Client: The target is a response regulatory domain-containing protein from Robiginitomaculaceae.

Target sequence: MRRFLLVDDDEHEFMFVKFLLKDRYKNDFTLTYAQNIEEAQTHLAKEGVDVILLDDRLSRGLTSADSIPQLQKAAFNVPIIVISKDIDAKHLKDRRRLGITKVVDKFKLRDELANGLLD

Starting nanobody, numbered sequentially: QVQLAETGGGLVQPGGARTLSCAASESISSLYLMGWYRQAPGKPRELVAEINSTGRENYGDSLKGRFTISRDNAANTVNLQMNNLAPEDTALYYCNAVILLAYSASQYWGQGTQVTVSS

The predicted pose of the binder on its target:
Amino acid sequence: MRRFLLVDDDEHEFMFVKFLLKDRYKNDFTLTYAQNIEEAQTHLAKEGVDVILLDDRLSRGLTSADSIPQLQKAAFNVPIIVISKDIDAKHLKDRRRLGITKVVDKFKLRDELANGLLD
Amino acid sequence: QVQLAETGGGLVQPGGARTLSCAASESISSLYLMGWYRQAPGKPRELVAEINSTGRENYGDSLKGRFTISRDNAANTVNLQMNNLAPEDTALYYCNAVILLAYSASQYWGQGTQVTVSS
Repeated sequence: MRRFLLVDDDEHEFMFVKFLLKDRYKNDFTLTYAQNIEEAQTHLAKEGVDVILLDDRLSRGLTSADSIPQLQKAAFNVPIIVISKDIDAKHLKDRRRLGITKVVDKFKLRDELANGLLD
Repeated sequence: QVQLAETGGGLVQPGGARTLSCAASESISSLYLMGWYRQAPGKPRELVAEINSTGRENYGDSLKGRFTISRDNAANTVNLQMNNLAPEDTALYYCNAVILLAYSASQYWGQGTQVTVSS
């Protein structure tokens, strides 16, 4: 059973991800939801997470370049997949330095899951 | 905005049967998921049955075999056939619908219809 954490400030995007994961994996996964970095750090301190799904942009202008270092303080060596509407954004060009496992186009997430993104 | 209207509730004797119907304000073929939940007093709302746009069904624990969900595209309804009803099936039954957009989901609920199995 894979354990996912979604960090995304939009509850409707959370519901979208939840329904896609349920359709793909049925009951053979868990999805924890955090609306901000502080909530994400709280979850990471309490329970193990196999993959972090991180929305590239959070409230108050934060990008994954801001978010990832703070998540890594709580979750050393957990793969981070960034979900972005602009995979060519300047802050995403140095993915290895940021510690990003993969950047996924937000509007192609369904196809990426069907092709085994999280298998 | 999707409006949902439930019908078919009422008083039924133990061992009896009843069909609930949910009419949607939009074509049910455009909805990602429709289903039925129930809530008894003092208990959390629980899944009864759901059906997706391709006809895949899912049932709450211990309800498969007694309860059957189906779509009627001509009537634009989702129906719940309930058989062999028992007092523990007494609850307020809610219709639910989900719309998926490019990277967002929205949920809609009906007002609920009461099913009461013997007093």

Consultant: All structures and binding effects here are computed, not measured in a laboratory.

Client: The first step is L100W+A105N, in the binder's CDR3. Leu100 touches target Phe16, while Ala105 lies against Met15, Phe16 and Phe19 and forms a backbone hydrogen bond with His12. What happens?

Consultant: The pair is predicted to weaken binding, so we keep the starting design. No reliable pose emerges. Larger side chains may crowd this hydrophobic patch, though either substitution could be responsible.

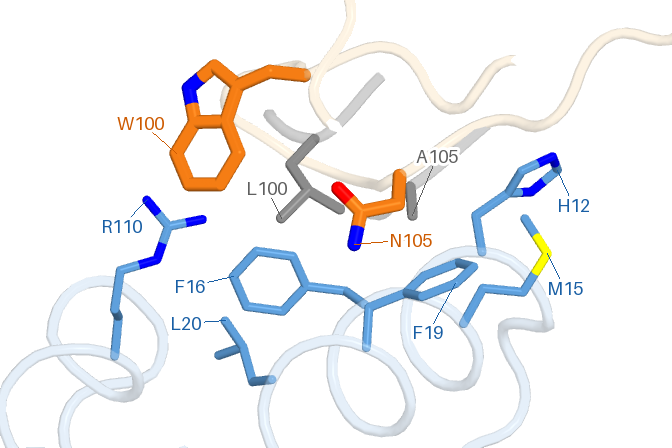
L100W+A105N overlaid on the earlier pose near target Met15, Phe16 and Phe19, with old side chains gray, new ones orange and target residues blue. In every panel, a dashed line is a polar contact in that particular model; some don't hold up in repeat predictions, and the text doesn't count them.

Client: What about L33F, in CDR1? Leu33 rests on target Phe19.

Consultant: That gives a predicted gain and becomes the best design so far. Phe33 reaches target Lys22 and Asp23 as well as Phe19. The pose shifts, and binder Tyr32 and Asn52 now hydrogen-bond to Asp23. The broader ring probably covers this helix face more fully.

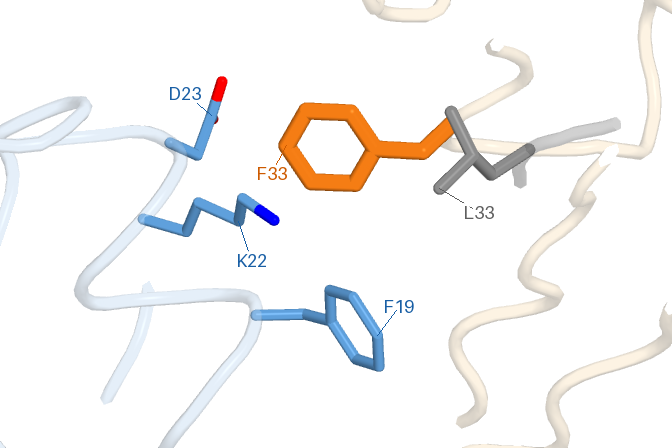
L33F beside target Phe19, Lys22 and Asp23.

Client: Next is E57T, in CDR2. Glu57 has a backbone hydrogen bond to target Lys26.

Consultant: It is predicted to bind better, and we keep it. Thr57 makes the same bond, and binder Tyr32 regains contact with target Phe19. The contacts don't really explain the improvement.

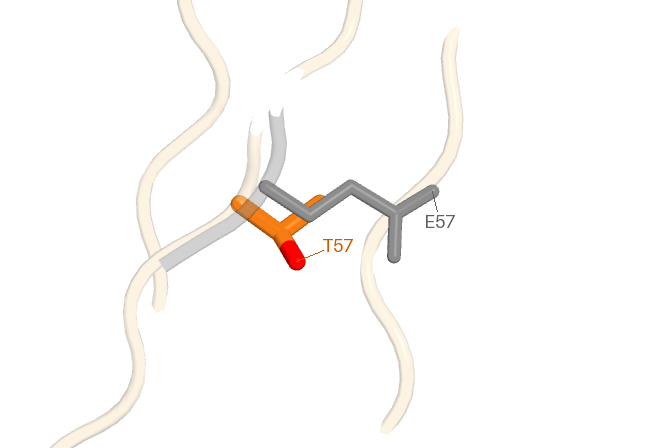
E57T, with no target residue near enough to draw.

Client: And Y32F+Y103V? Tyr32 touches target Phe19, Leu20, Asp23 and Arg110, hydrogen-bonding to Asp23. In CDR3, Tyr103 touches target Glu13, Lys85, Lys106 and Phe107, hydrogen-bonding to Lys85.

Consultant: Together they are predicted to strengthen binding, and both carry forward. Phe32 keeps the same neighbors, Val103 retains Lys106 and Phe107, and binder Leu100 reaches target Leu20. Both hydrogen bonds disappear, so nonpolar fit may matter more here, but this step cannot divide the credit.

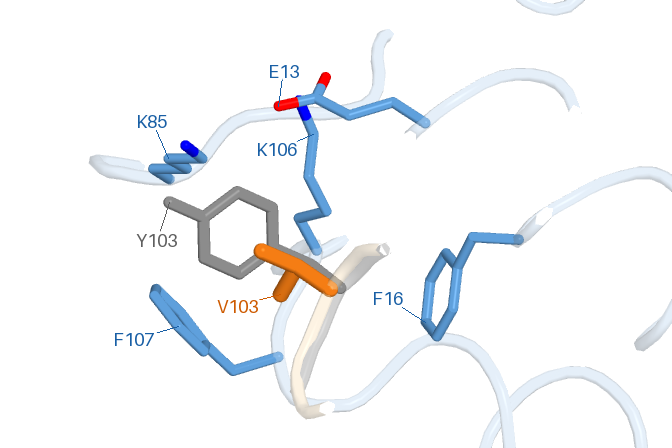
Y103V among target Glu13, Phe16, Lys85, Lys106 and Phe107.

Client: How does F32V+F33V fare? Between them, the two rings cover target Phe19, Leu20, Lys22, Asp23 and Arg110.

Consultant: A large predicted loss, with no dependable pose, so the rings stay. Two valines are probably too short to cover that surface.

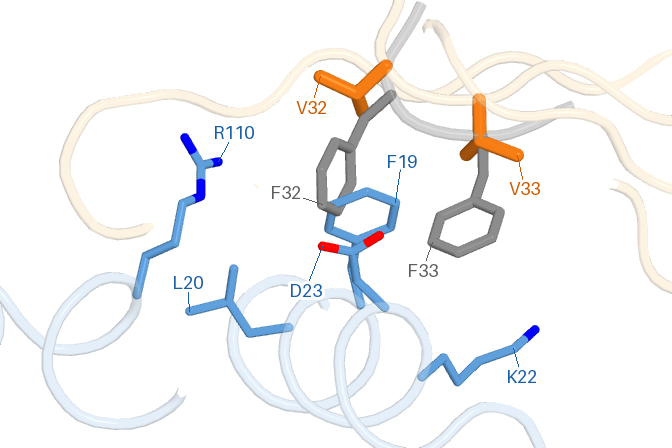
F32V+F33V near target Phe19, Leu20, Lys22, Asp23 and Arg110.

Client: What does V103Q do? Val103 sits against target Lys106 and Phe107.

Consultant: It is predicted to weaken binding sharply, and valine remains. The placement of the binder becomes uncertain. A longer, polar side chain likely fits poorly against an aromatic ring and the hydrocarbon stem of a lysine.

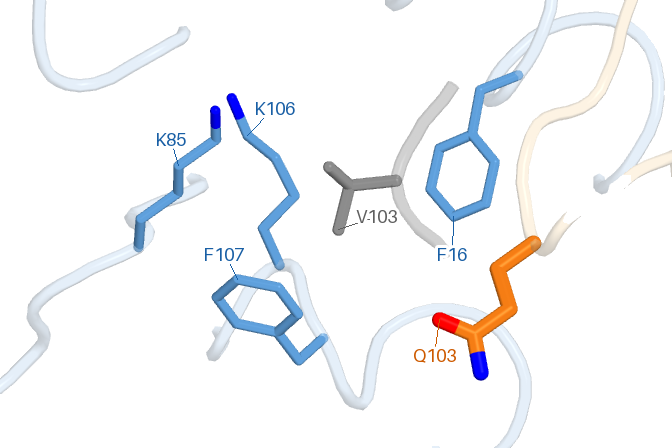
V103Q overlaid on the earlier pose, near target Phe16, Lys85, Lys106 and Phe107.

Client: Now R56Q+N58D, in CDR2. Arg56 hydrogen-bonds to the backbone of target Asp23 and lies near the similarly charged Lys26. Asn58 touches Lys26 and hydrogen-bonds to Asn27.

Consultant: Predicted binding is about the same, so neither is adopted. Gln56 bonds to Lys26, and Asp58 to both the side chain and backbone of Asn27. However, binder Thr57 and Tyr59 lose their backbone bonds to that target loop, so the changes may cancel out.

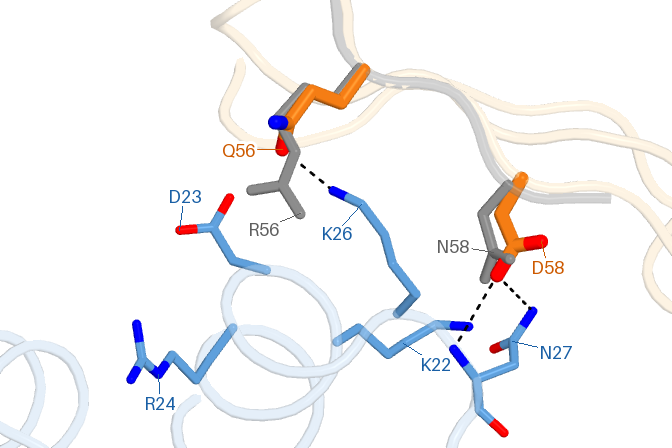
R56Q+N58D near target Asp23, Lys26 and Asn27.

Client: What about S53D+T54R, also in CDR2? Neither old residue has a lasting contact with the target.

Consultant: This design is predicted to bind better and takes over as the best so far. Asp53 forms a salt bridge with target Arg110, plausibly outweighing the repulsion from Arg54 nearby, though neither substitution is tested alone. Binder Val103 also picks up target Phe16, while Leu100 loses Leu20.

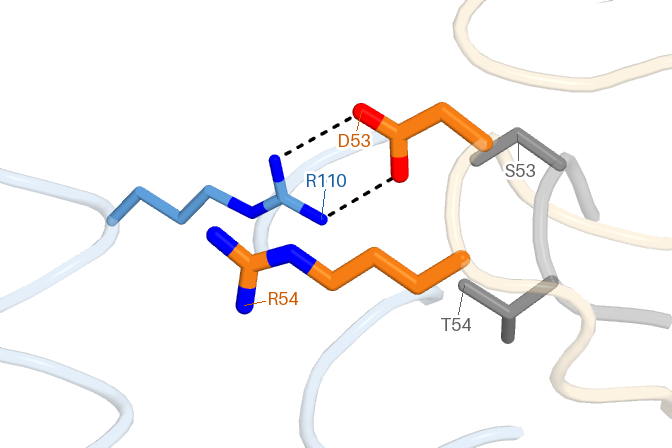
S53D+T54R beside target Arg110.

Client: And L101Y, in CDR3? Leu101 makes no consistent contact.

Consultant: There is no clear predicted change, and leucine stays. Tyr101 only grazes target Phe16, and neighboring contacts come and go. This position seems to lie at the edge of the interface.

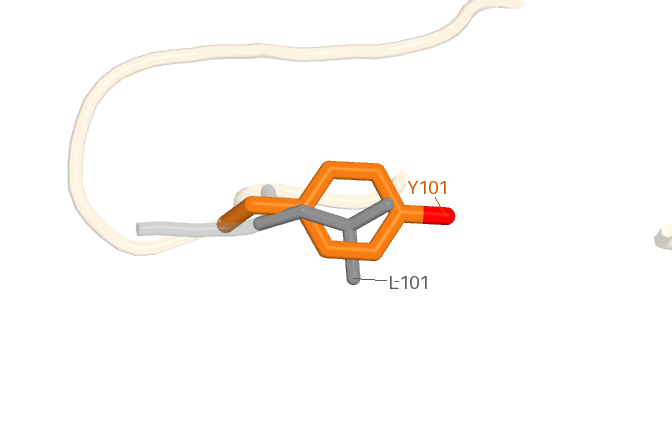
L101Y, with no target residue within drawing range.

Client: Next comes F33K+Q107Y. Phe33 touches target Phe19, Lys22 and Asp23, and binder Gln107, in CDR3, also touches Phe19.

Consultant: The pair is predicted to bind much worse and is dropped. No trustworthy pose is available. Lysine would replace a ring with a positive charge near target Lys22, and tyrosine might crowd Phe19; either could contribute.

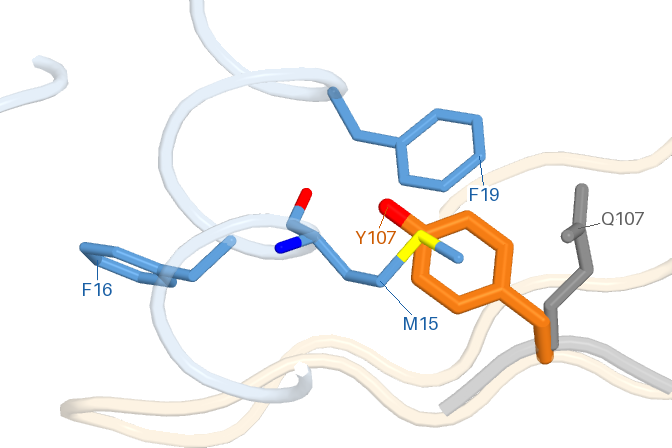
Q107Y overlaid on the earlier pose, near target Met15, Phe16 and Phe19.

Client: What of F32Y+N58D? Phe32 contacts target Phe19, Leu20, Asp23 and Arg110, while Asn58 touches Lys26 and bonds to Asn27.

Consultant: It brings a predicted loss, so we keep neither. Tyr32 adds a hydrogen bond to Asp23, and Asp58 one to the Asn27 backbone, but binder Thr57, Tyr59 and Asp61 lose theirs to the target loop. Both variants with Asp58 disturb that network, although the tyrosine may share the blame.

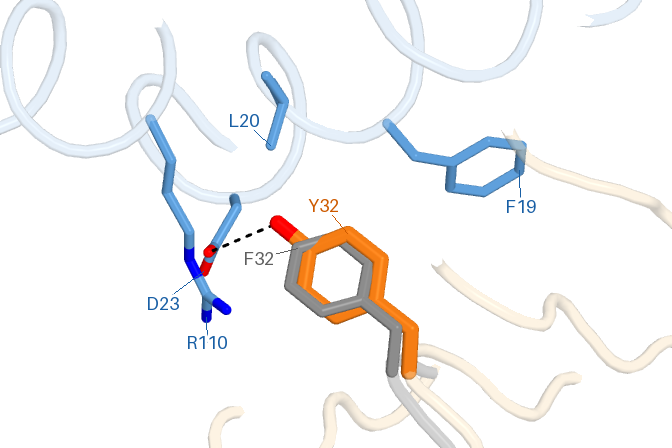
F32Y among target Phe19, Leu20, Asp23 and Arg110.

Client: And V103Y by itself? Val103 now touches target Phe16, Lys85, Lys106 and Phe107.

Consultant: Restoring tyrosine is predicted to weaken binding, so Val103 stays. The ring keeps the other neighbors but loses Phe16. Taken with the glutamine result, this suggests a site that prefers a compact, nonpolar side chain.

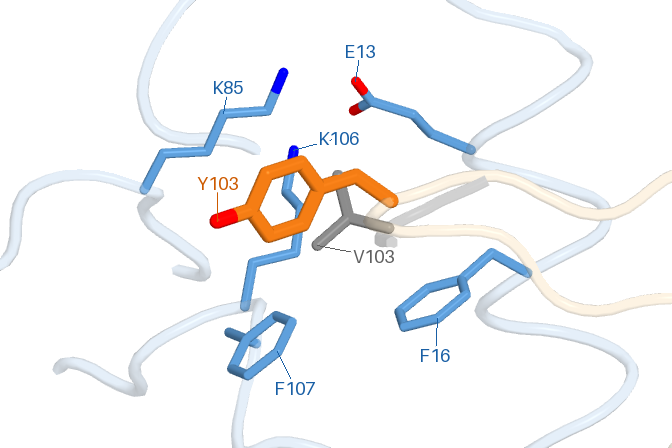
V103Y near target Glu13, Phe16, Lys85, Lys106 and Phe107.

Client: How about R56N+A102G+S106Y+Q107E? Arg56 bonds to the target's Asp23 backbone, close to Lys26. In the binder's CDR3, Ala102 skims target Phe16, Ser106 skims His12, and Gln107 rests on Phe19.

Consultant: The set yields a predicted gain and is now the best design so far. Tyr106 lies against His12, Glu107 spans Met15 and Phe19, and binder Val103 adds target Glu13. Gly102 still only brushes Phe16, and Asn56 has no steady contact. Wider helix coverage and less repulsion near Lys26 could both help, but no substitution can be singled out.

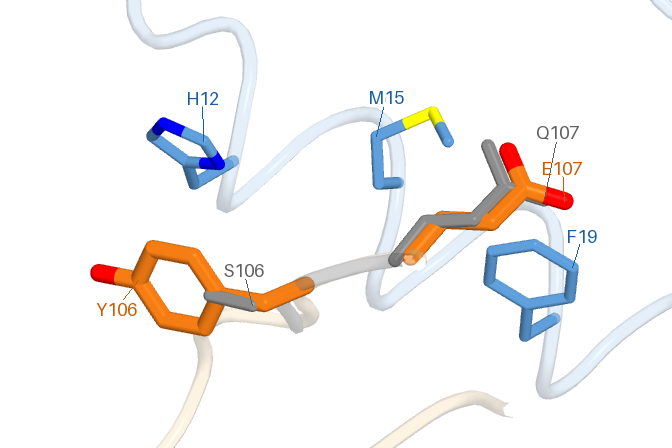
S106Y and Q107E beside target His12, Met15 and Phe19.

Client: What does N58T do? Asn58 touches target Lys26 and hydrogen-bonds to Asn27.

Consultant: Predicted binding is essentially unchanged, and we retain asparagine. Thr58 bonds to Lys26 instead, and binder Tyr37 gains a bond to target Lys22. The loop appears to accept either small, neutral polar residue.

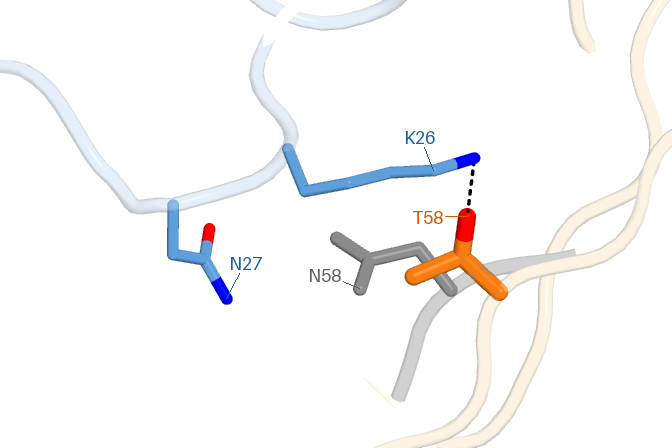
N58T beside target Lys26 and Asn27.

Client: Now F32Y+F33K. Both phenylalanines touch target Phe19 and Asp23, with Phe32 also on Leu20 and Arg110, and Phe33 on Lys22.

Consultant: That is predicted to bind worse and is set aside. Tyr32 bonds to Asp23 but leaves Phe19, while Lys33 hardly reaches Phe19 or Lys22. Elsewhere, binder Tyr37 gains a bond to Lys22 and Asn58 loses one to Asn27. Uncovering Phe19 is the likely cost.

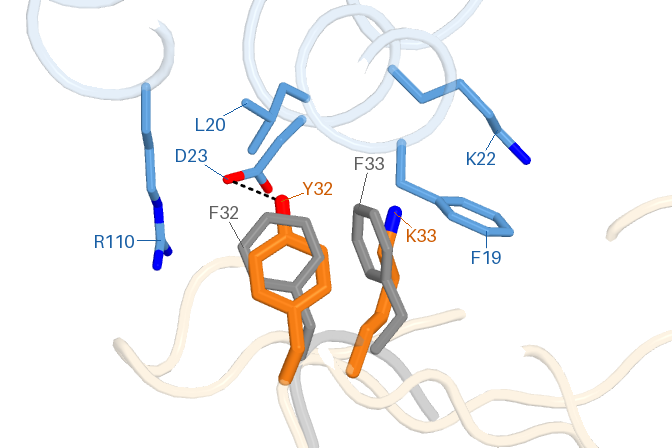
F32Y+F33K near target Phe19, Leu20, Lys22, Asp23 and Arg110.

Client: And Y106F+E107R? Binder Tyr106 rests on target His12, and Glu107 on Met15 and Phe19.

Consultant: The prediction shows neither gain nor loss, so the design stands. Both new residues keep those contacts, although Arg107 sits near the positive target Lys18. Packing seems to count for more here than the hydroxyl or the charge.

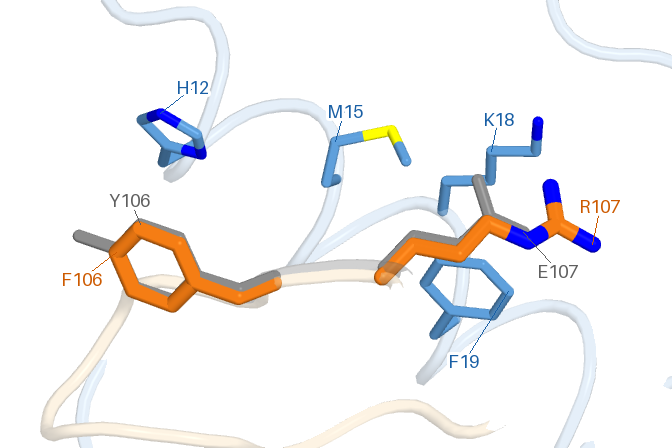
Y106F+E107R near target His12, Met15, Lys18 and Phe19.

Client: What about F32L? Phe32 touches target Phe19, Leu20, Asp23 and Arg110.

Consultant: It is predicted to bind about equally well, and Phe32 is kept. Leu32 holds only Phe19. Binder Glu50 gains packing against target Lys22, while Arg54 loses its packing on Arg110. A sizeable nonpolar group on Phe19 may be all this position needs.

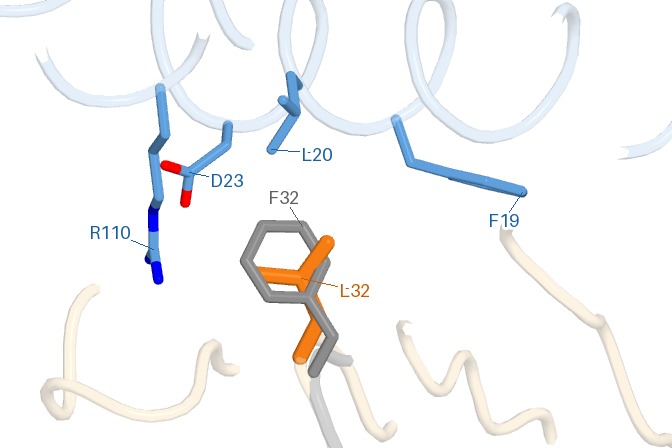
F32L near target Phe19, Leu20, Asp23 and Arg110.

Client: How does F32P+D53F fare? Phe32 has those same neighbors, and Asp53 forms the salt bridge with target Arg110.

Consultant: A steep predicted loss rules the pair out. Pro32 makes no stable contact, Phe53 scarcely meets Arg110, and binder Arg54 no longer lies against it. Losing hydrophobic cover and a charge pair together probably explains the drop, and proline may also distort CDR1.

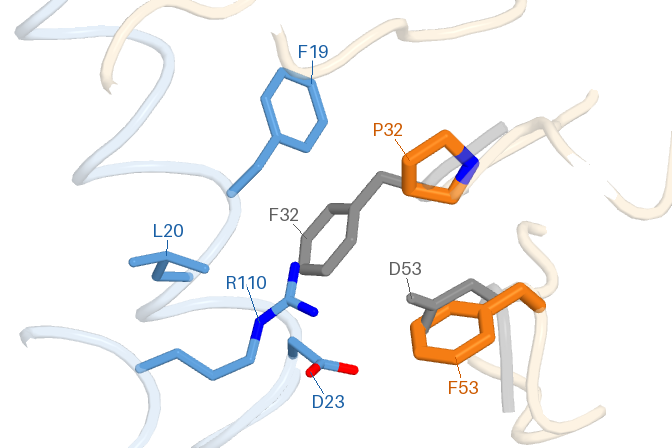
F32P+D53F near target Phe19, Leu20, Asp23 and Arg110.

Client: And D53N+R54F+V98Y+L100I? Asp53 pairs with target Arg110, and Arg54 lies against it. In CDR3, Val98 touches target Phe19 and Leu100 touches Phe16.

Consultant: These are predicted to weaken binding greatly and are not kept. No convincing pose results, so the cause is uncertain. Neutralizing Asp53 and crowding Phe19 with a tyrosine are both plausible.

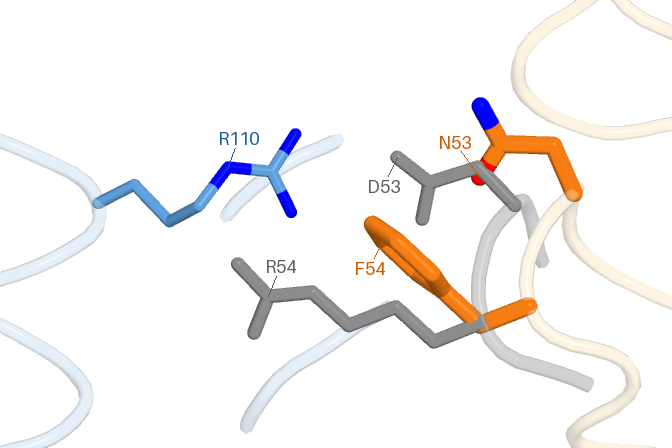
D53N and R54F near target Arg110.

Client: Which design is best overall?

Consultant: The one reached with R56N+A102G+S106Y+Q107E, which also carries Y32F, L33F, S53D, T54R, E57T and Y103V. It is predicted to bind far better than the start, with a confidently modelled interface.

Its sequence is: QVQLAETGGGLVQPGGARTLSCAASESISSLFFMGWYRQAPGKPRELVAEINDRGNTNYGDSLKGRFTISRDNAANTVNLQMNNLAPEDTALYYCNAVILLGVSAYEYWGQGTQVTVSS

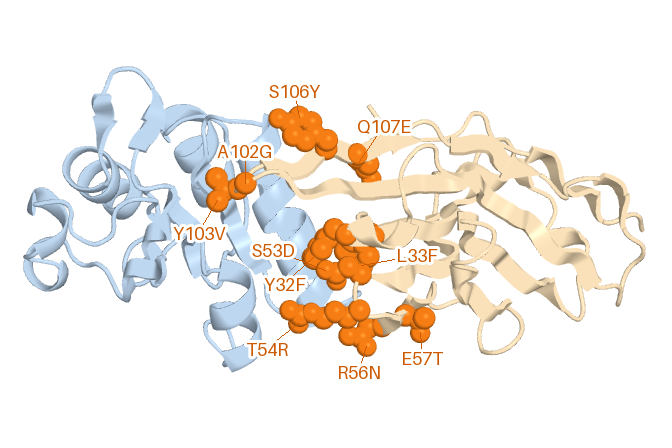
The final complex, with the target pale blue, the binder pale orange and side chains that differ from the start as orange spheres.

Client: So what does this target want from a binder?

Consultant: The predictions favor nonpolar cover for the target helix bearing Met15, Phe16, Phe19 and Leu20. On the binder, that means phenylalanine at 33, phenylalanine or leucine at 32, and a compact valine at 103, among target Phe16, Lys106 and Phe107. Binder Val98, Leu100 and Ala105 complete the patch, with the Ala105 backbone bonded to target His12. At binder 106 and 107, a ring and a long side chain extend the coverage, and the charge at 107 appears flexible.

Around that core, the favored design pairs binder Glu50 with target Lys22, Asn52 with Asp23, and Asp53 with Arg110. Binder residues 57 to 59 and Asp61 hold the target's Lys26–Asn27 loop, with asparagine or threonine suiting 58.

The predictions argue against glutamine or tyrosine at binder 103. With less certainty, because the substitutions come in groups, they also disfavor shrinking both CDR1 rings, tyrosine or proline at 32, lysine at 33, removing the charge at 53, and adding bulk at 98, 100 or 105. An extra hydrogen bond is no assurance of a predicted gain when it displaces packing or other bonds.